# Mutating a minibinder against a Neisseria HEAT repeat protein

The starting design is a helical minibinder of 65 residues: MIEAIKKILFYLIEKGNYSYGDAEILYELRPFFTPEEQKKFEEFLKKHPEVAKYLKERFSLRDKR

Its target is a HEAT repeat protein from Neisseria, or possibly one domain of it: MAGKKISSFDAFLVCKQLSIKELFEKILNSNTVFQYEAAKRLQFYEYSEIKDNIKNILLTSRCSRHREIAIFILGQFQIKLNDIQLKEILSILICFIHNDKSIRVKSSAISSLGYLFRDYNLGEKAFSNIEKYIDLIWSLNKYSIIISVAFSSVYLPEREYIKDYLIRNLNKKILRYYHGFYML

Backbone model:
């Protein structure tokens, strides 16, 4: 890390050359840029090929960033999930929304749910089964978390109180940036 | 809600204060772009070919679904 920051594009190019084992090593041992580009590269594999590694991180890692990234992987597999895999992933996401102590991990799980609702046309019925868990997260304080939740809510059944909350918090990001104190 | 997200993200790319994650979300919002927003995004990608290449490869399988 010292010296020059690695760009997302440079990390992307490096991760294209790595094996599954090496990609998980980046998630466990590298800076955030590499961690996320490795996670995005892992999404090009079948869930069955990498699920044990993901579950091991979720069950054993005390680092919330590791769990956040493992949850991030689950939301955007590029190869279509079958019904058994989808049910398993939904169960994992709901569990972490409810039980994980990290707001960042919970927010990652909500974002992943939003992508799954989009990709599998999950509707009001599926949402009603999980709605109570999502309501617990709407008190999220971090701007970047709120944007990912707002984007994922494009594909979730609309609730007026959720919409109003997200719009207010998105406007806070504009205000923070406009006052010139927001980190680049 | 989509309009608010678009407004924020276009503001960030105009100011050069965006992440690759921000660019990804903006890319995924393309079905909701007006013709003017579509032109603005195309101009942004022309100015930043590394971002354009990244997005093309990131969403290559998704774009075929």
């Amino acid at each position: 890390m010292a010296g020059k920051k690695i760009s997302s594009f440079d990390a992307f190019l490096v991760c294209k050359q790595l094996s599954i084992k090496e990609l998980f090593e980046k998630i466990l041992n590298s800076n955030t840029v590499f961690q996320y580009e490795a996670a995005k590269r892992l999404q090009f594999y079948e869930y069955s090929e990498i699920k044990d590694n993901i579950k091991n991180i979720l069950l054993t890692s005390r680092c919330s960033r590791h769990r956040e990234i493992a949850i991030f992987i689950l939301g955007q597999f590029q190869i279509k999930l079958n019904d058994i895999q989808l049910k398993e992933i939904l169960s994992i996401l709901i569990c972490f929304i409810h039980n994980d102590k990290s707001i960042r991990v919970k927010s990652s799980a909500i974002s992943s749910l939003g992508y799954l609702f989009r990709d599998y046309n999950l509707g009001e019925k599926a949402f009603s089964n999980i709605e109570k868990y999502i309501d617990l997260i709407w008190s999220l304080n971090k701007y970047s978390i709120i944007i990912s939740v707002a984007f994922s809510s494009v594909y979730l059944p609309e609730r007026e109180y959720i919409k109003d909350y997200l719009i207010r918090n998105l406007n806070k990001k504009i205000l923070r940036y406009y006052h010139g104190f927001y980190m680049l | 809600m989509i309009e608010a997200i678009k407004k924020i993200l276009f503001y960030l790319i105009e100011k050069g204060n965006y992440s690759y994650g921000d660019a990804e979300i903006l890319y995924e919002l393309r079905p909701f772009f007006t013709p003017e927003e579509q032109k603005k995004f195309e101009e942004f990608l022309k100015k930043h070919p590394e971002v354009a290449k990244y997005l093309k490869e990131r969403f290559s399988l998704r774009d075929k679904r």

All structures and effects on binding described here are computed predictions, not laboratory measurements.

The binder's first helix lies along target A150, V154, L170 and I174. Its second reaches from target F9 to I147 and F151, and its fourth crosses target F12, K40 and F44. Each round mutates the working design, the highest-ranked binder so far. Mutations always refer to binder residues.

## Round 1: N17T + R58G + R65Q

What follows from changing two loop residues and placing glycine in helix 4?

Prediction: The variant ranks far lower, with no reliable binding pose. Glycine cannot reproduce R58's packing against target K40 or its hydrogen bond to Q43. The loop residues had little or no contact, making R58G the likeliest cause.

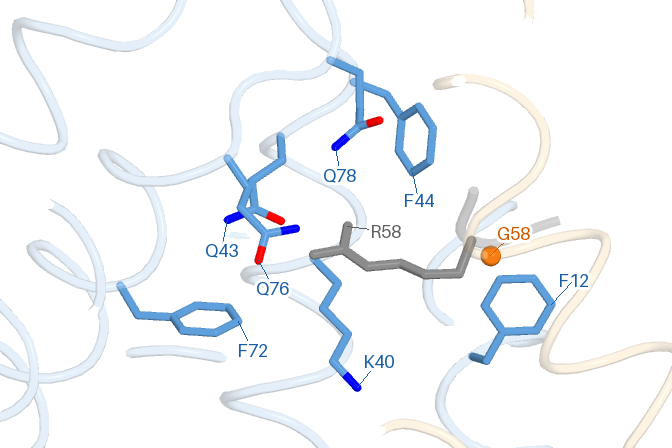
R58G near target K40 and Q43, with the old side chain gray, the new residue orange and target residues blue. Each close-up shows one of several predicted models, with close polar atoms joined by dashes; the text counts only contacts that most of the models share.

## Round 2: I8L + K53F + R58F

How do leucine in helix 1 and two phenylalanines in helix 4 fare?

Prediction: They are predicted to impair binding, and the pose is uncertain. Originally, I8 meets target L170 and I174, K53 meets target F9, and R58 donates a hydrogen bond that phenylalanine cannot.

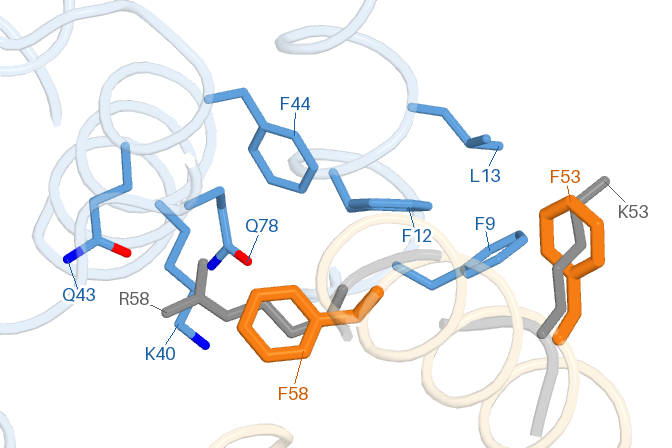
R58F and K53F near target F9, K40 and Q43.

## Round 3: A4L + G21K + E50K

What comes of enlarging two small residues and reversing a charge?

Prediction: The variant ranks higher and becomes the working design. Where alanine had no steady contact, L4 reaches target L170, plausibly extending the hydrophobic interface. K21 newly grazes target Y115 and S148, among others, while K50 rests on target F9 as glutamate did. Binder M1 and L9 also gain contact with target V154 and I147, respectively. No mutation can be credited alone.

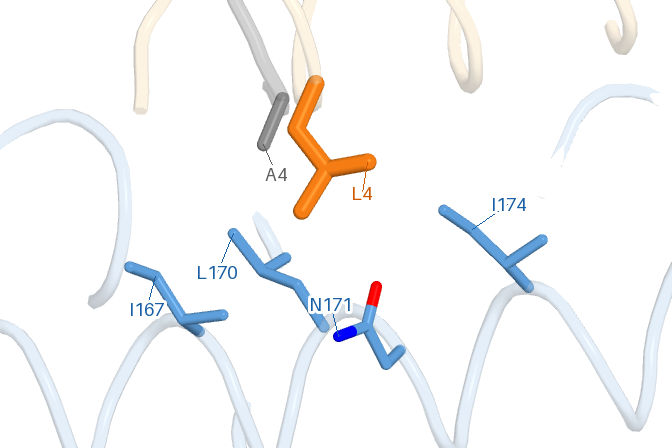
A4L beside target L170 and I174.

## Round 4: Y11W + R58S

How does a larger ring at 11 combine with serine at 58?

Prediction: The pair is predicted to be strongly deleterious, and no clear pose emerges. Tryptophan alters the ring lying against target Y178, while serine is probably too short to replace arginine at target K40 and Q43.

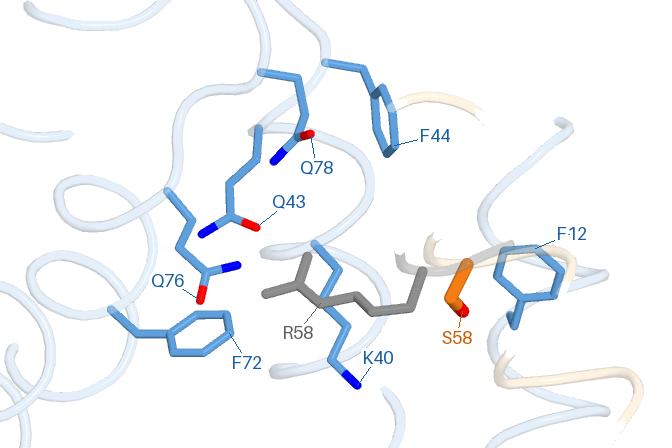
R58S near target K40 and Q43.

## Round 5: K7Q + L12V + R58V

What do a glutamine and two valines change?

Prediction: This design ranks lower. Q7 still hydrogen-bonds to target Y178, and V12 still meets target Y177. V58 touches target F12 instead of K40 and Q43, suggesting that nonpolar contact does not replace arginine's reach and hydrogen bond.

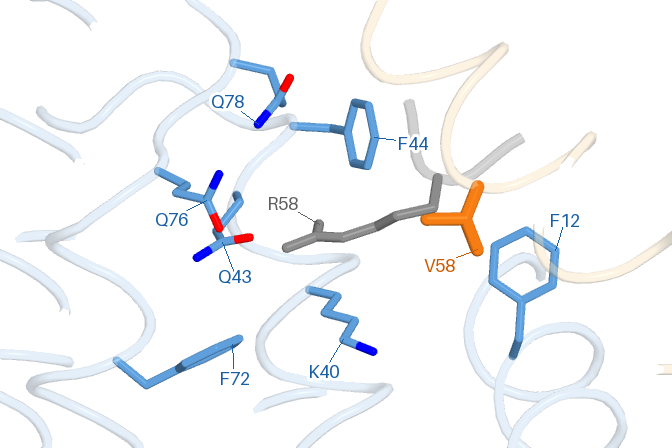
R58V among target F12, K40 and Q43.

## Round 6: I2M + L4F + K50Y

What is the effect of a methionine and two aromatic rings?

Prediction: Binding is predicted to be greatly impaired. The replaced residues contact target V154, L170 and F9, respectively. Without a dependable new pose, the contacts do not explain the decline.

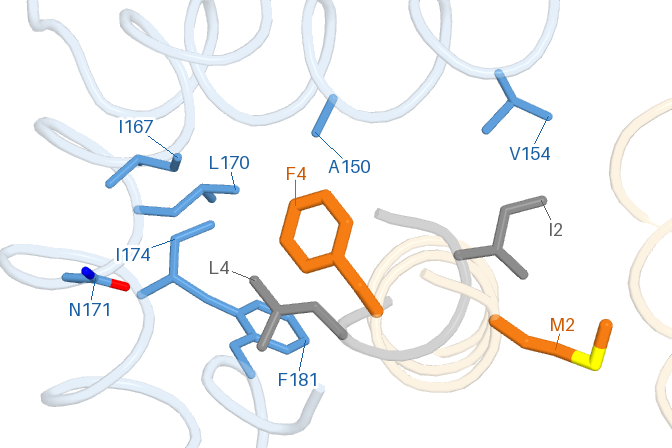
L4F and I2M near target V154 and L170.

## Round 7: Y20K + K50L + Y54F

What happens when the residues around target F9 and F12 change?

Prediction: The variant ranks far lower and cannot be placed reliably. Y20K removes a ring from target S8 and F9, and K50L alters another F9 contact. Y54F deletes the hydroxyl that probably supplies hydrogen bonds to target E37 and K40.

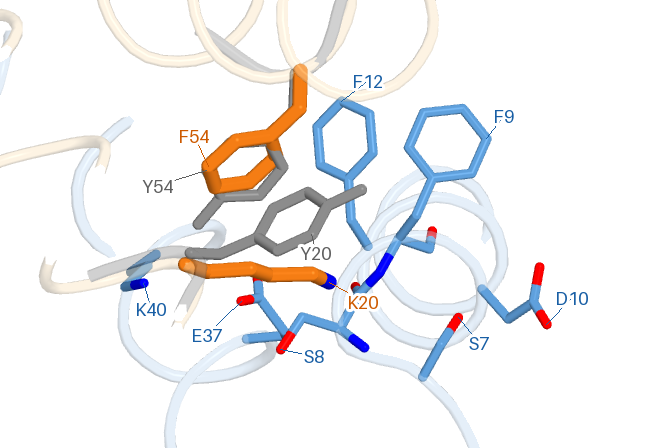
Y54F and Y20K laid onto the earlier pose, near target F9, E37 and K40.

## Round 8: M1E + R65I

How does the binder respond to mutations at both ends?

Prediction: They are predicted to be highly deleterious. M1 lies against target V154, L166, I167 and L170, whereas E1 meets only target K163. A charge probably suits this hydrophobic patch poorly. Position 65 remains marginal.

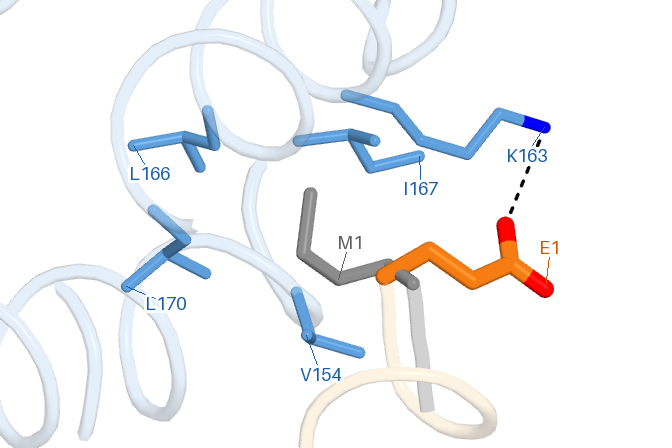
M1E beside target V154, K163 and L166.

## Round 9: M1Y + L29F

What if aromatic rings replace methionine and leucine?

Prediction: The result ranks much lower. Y1 meets target K163 and I167 but loses V154, L166 and L170. F29 only brushes target F151, where leucine packed. Shape may matter here as well as hydrophobicity.

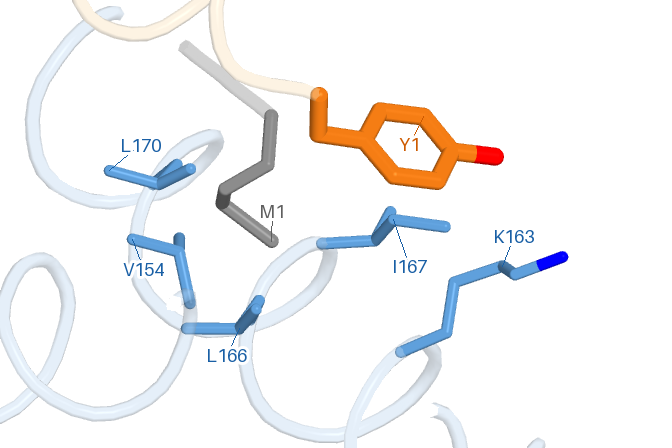
M1Y beside target K163 and I167.

## Round 10: I5R + Y11W + I25F

How do three larger side chains in helices 1 and 2 fare?

Prediction: They are predicted to impair binding severely, leaving the pose unresolved. I5R brings charge to a position facing nonpolar target A150, F151 and L170. I25F and Y11W add bulk near target I147 and Y178, respectively, and may contribute.

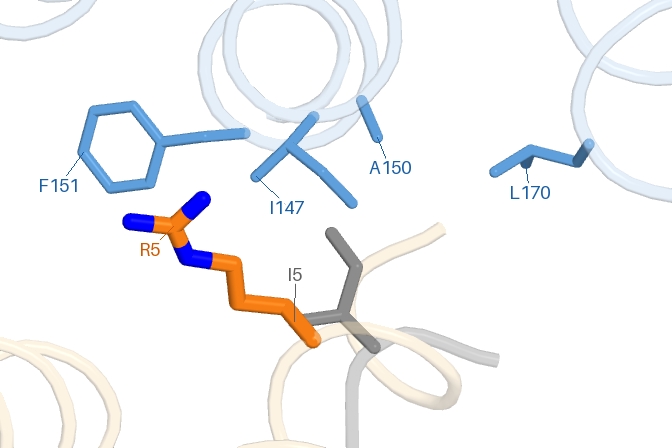
I5R among target A150, F151 and L170.

## Round 11: Y11Q + E57P

What do glutamine in helix 1 and proline in helix 4 do?

Prediction: The design ranks far lower and has no trustworthy pose. Proline cannot keep E57's salt bridge to target K16 and may distort the helix. Glutamine removes the ring that met target Y178.

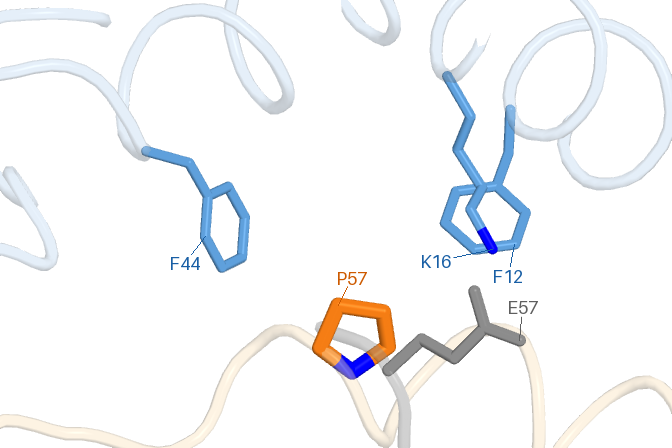
E57P near target F12 and K16.

## Round 12: R58E + S60N + L61I

What results from three closely spaced mutations in helix 4?

Prediction: The set is predicted to be strongly deleterious, with uncertain placement. Glutamate cannot donate arginine's hydrogen bond to target Q43, and isoleucine reshapes the side chain facing target F44 and Q78. Binder S60 had only skimmed the target.

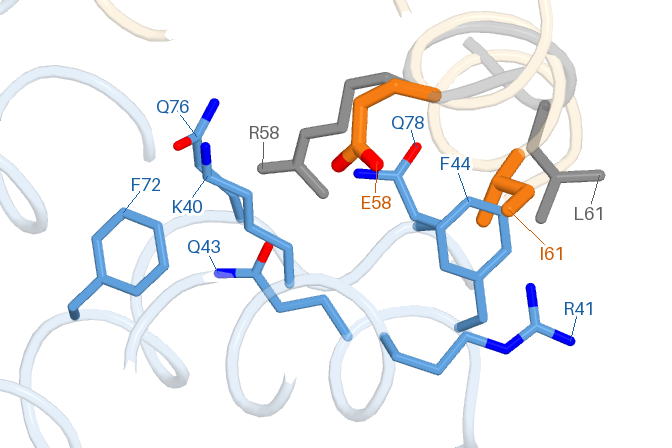
R58E and L61I laid onto the earlier pose, near target Q43, F44 and Q78.

## Round 13: I8V + I25A

What happens when two isoleucines shrink?

Prediction: The variant ranks lower. V8 keeps target I174 but loses L170 and Y177, while A25 keeps target F151 but loses I147 and S148. The shorter side chains apparently cover this surface less fully.

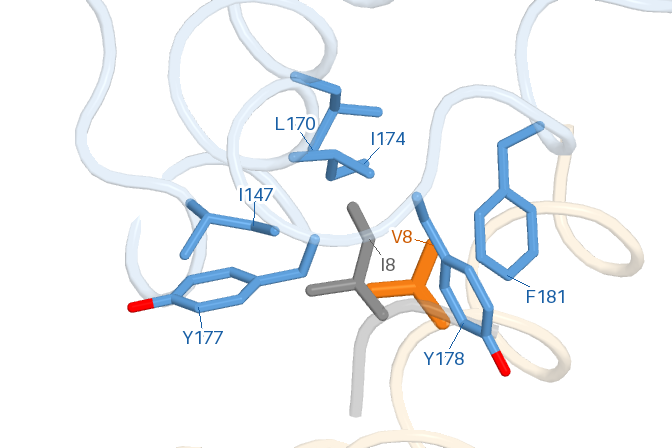
I8V near target L170, I174 and Y177.

## Round 14: E57V + L61F

How do valine and phenylalanine fare in helix 4?

Prediction: They are predicted to impair binding greatly, and the pose is unclear. Valine cannot form the salt bridge to target K16, and phenylalanine adds bulk beside target F44 and Q78. Either could be responsible.

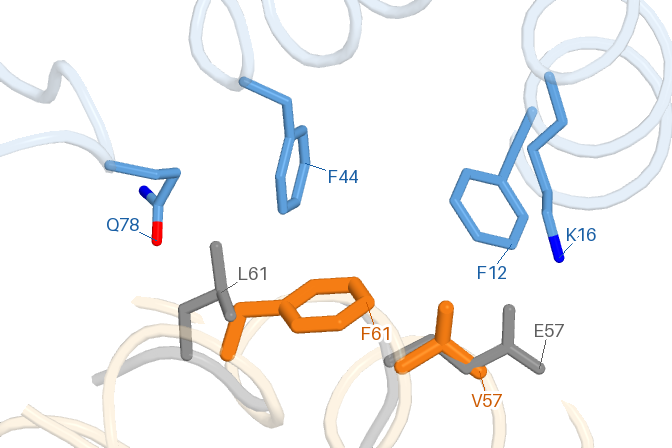
E57V and L61F near target K16, F44 and Q78.

## Round 15: I25L + E28Y + E57M

What follows from replacing an isoleucine and two glutamates?

Prediction: This combination ranks lower. Y28 hydrogen-bonds to target Q76 and lies against Y115, R118 and F151, while M57 meets target F9, F12 and L13. However, the salt bridges to target R118 and K16 vanish, and L25 loses target S148 and F151. These losses seem to outweigh the new packing.

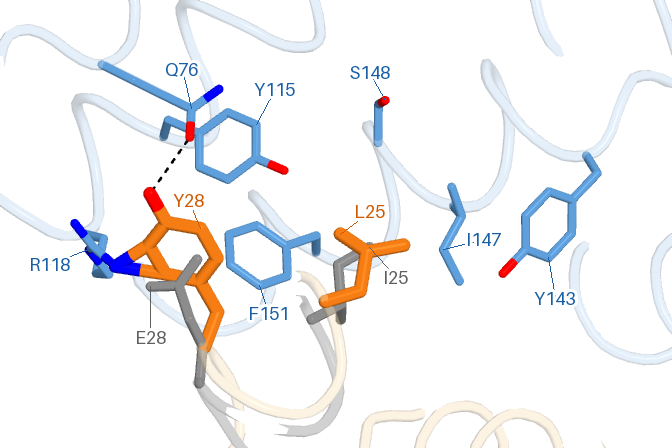
E28Y and I25L near target R118, I147 and F151.

## Round 16: R62Y + R65F

What if the C-terminal arginines become aromatic?

Prediction: The pair is predicted to be highly deleterious, with no settled pose. R65 was peripheral, so losing R62's salt bridge to target D119 is the more plausible cause.

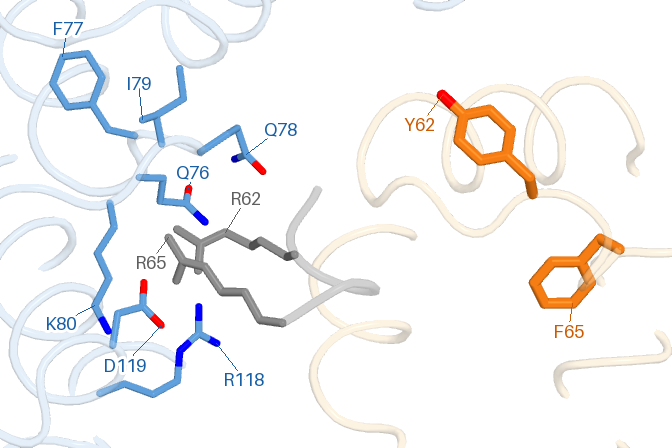
R62Y and R65F laid onto the earlier pose, near target I79, R118 and D119.

## Round 17: Y18W + E28Q

How does a larger loop ring combine with an amide at 28?

Prediction: Together they are predicted to improve binding, and both enter the working design. Q28 trades the salt bridge with target R118 for a hydrogen bond and stays against target F151. Position 18 has no steady contact before or after. The contacts do not clearly explain the gain.

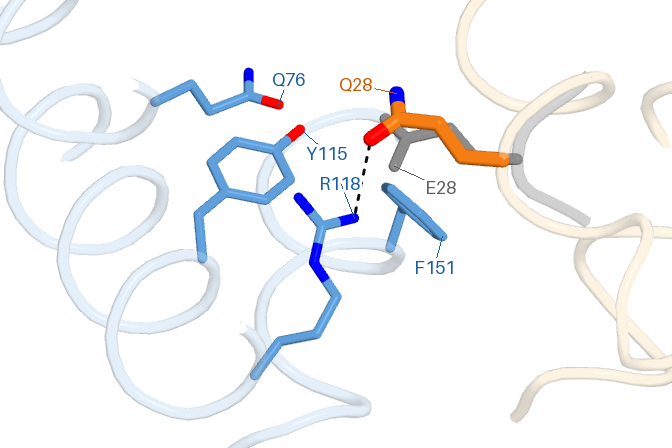
E28Q beside target R118 and F151.

## Round 18: L12K + L61F

What comes of exchanging two leucines for lysine and phenylalanine?

Prediction: The variant ranks far lower. K12 loses leucine's packing against target Y143 and Y178, while F61 keeps target F44 and Q78 and adds I79. This points toward L12K, although L61F also appeared in a much lower-ranked variant in round 14.

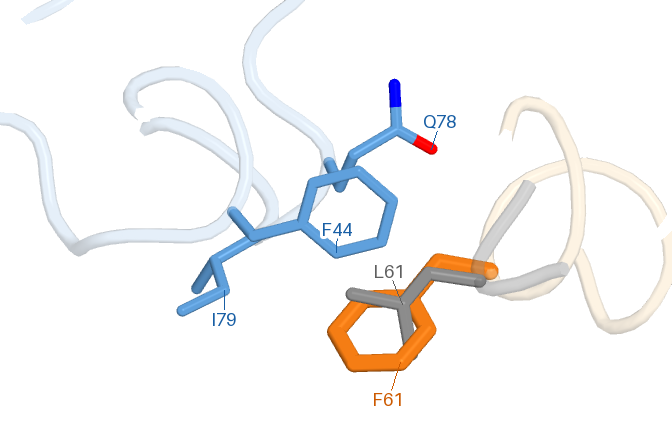
L61F beside target F44, Q78 and I79.

## The final design: A4L + Y18W + G21K + E28Q + E50K

The best design combines rounds 3 and 17 and ranks far higher than the start: MIELIKKILFYLIEKGNWSYKDAEILYQLRPFFTPEEQKKFEEFLKKHPKVAKYLKERFSLRDKR

Its interface is predicted with confidence and includes hydrogen bonds from binder K21 to target S148 and from binder D22 to target Y143.

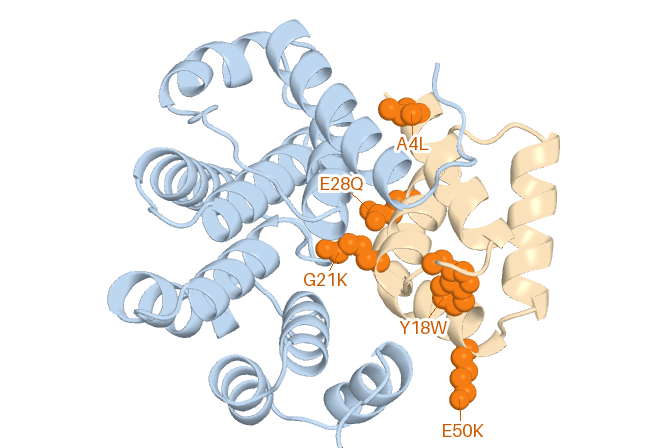
The final complex, with the target pale blue, the binder pale orange and mutated side chains as orange spheres.

## What this target wants

Mutations always came in groups, so preferences at single positions are inferences. The predictions favor aliphatic binder residues M1, L4, I5, I8, L12, I25 and L29 along the hydrophobic surface that includes target I147, F151, L170 and Y178. Variants that add charge, introduce rings or shorten side chains there rank lower.

Elsewhere, the predictions favor specific polar pairings: binder Q28 with target R118, Y54 with target E37 and K40, E57 with target K16, R58 with target Q43, and R62 with target D119. They also favor keeping binder Y11, Y20 and L61 for packing, avoiding proline or glycine in helix 4, and not trading that helix's polar contacts for hydrophobic ones.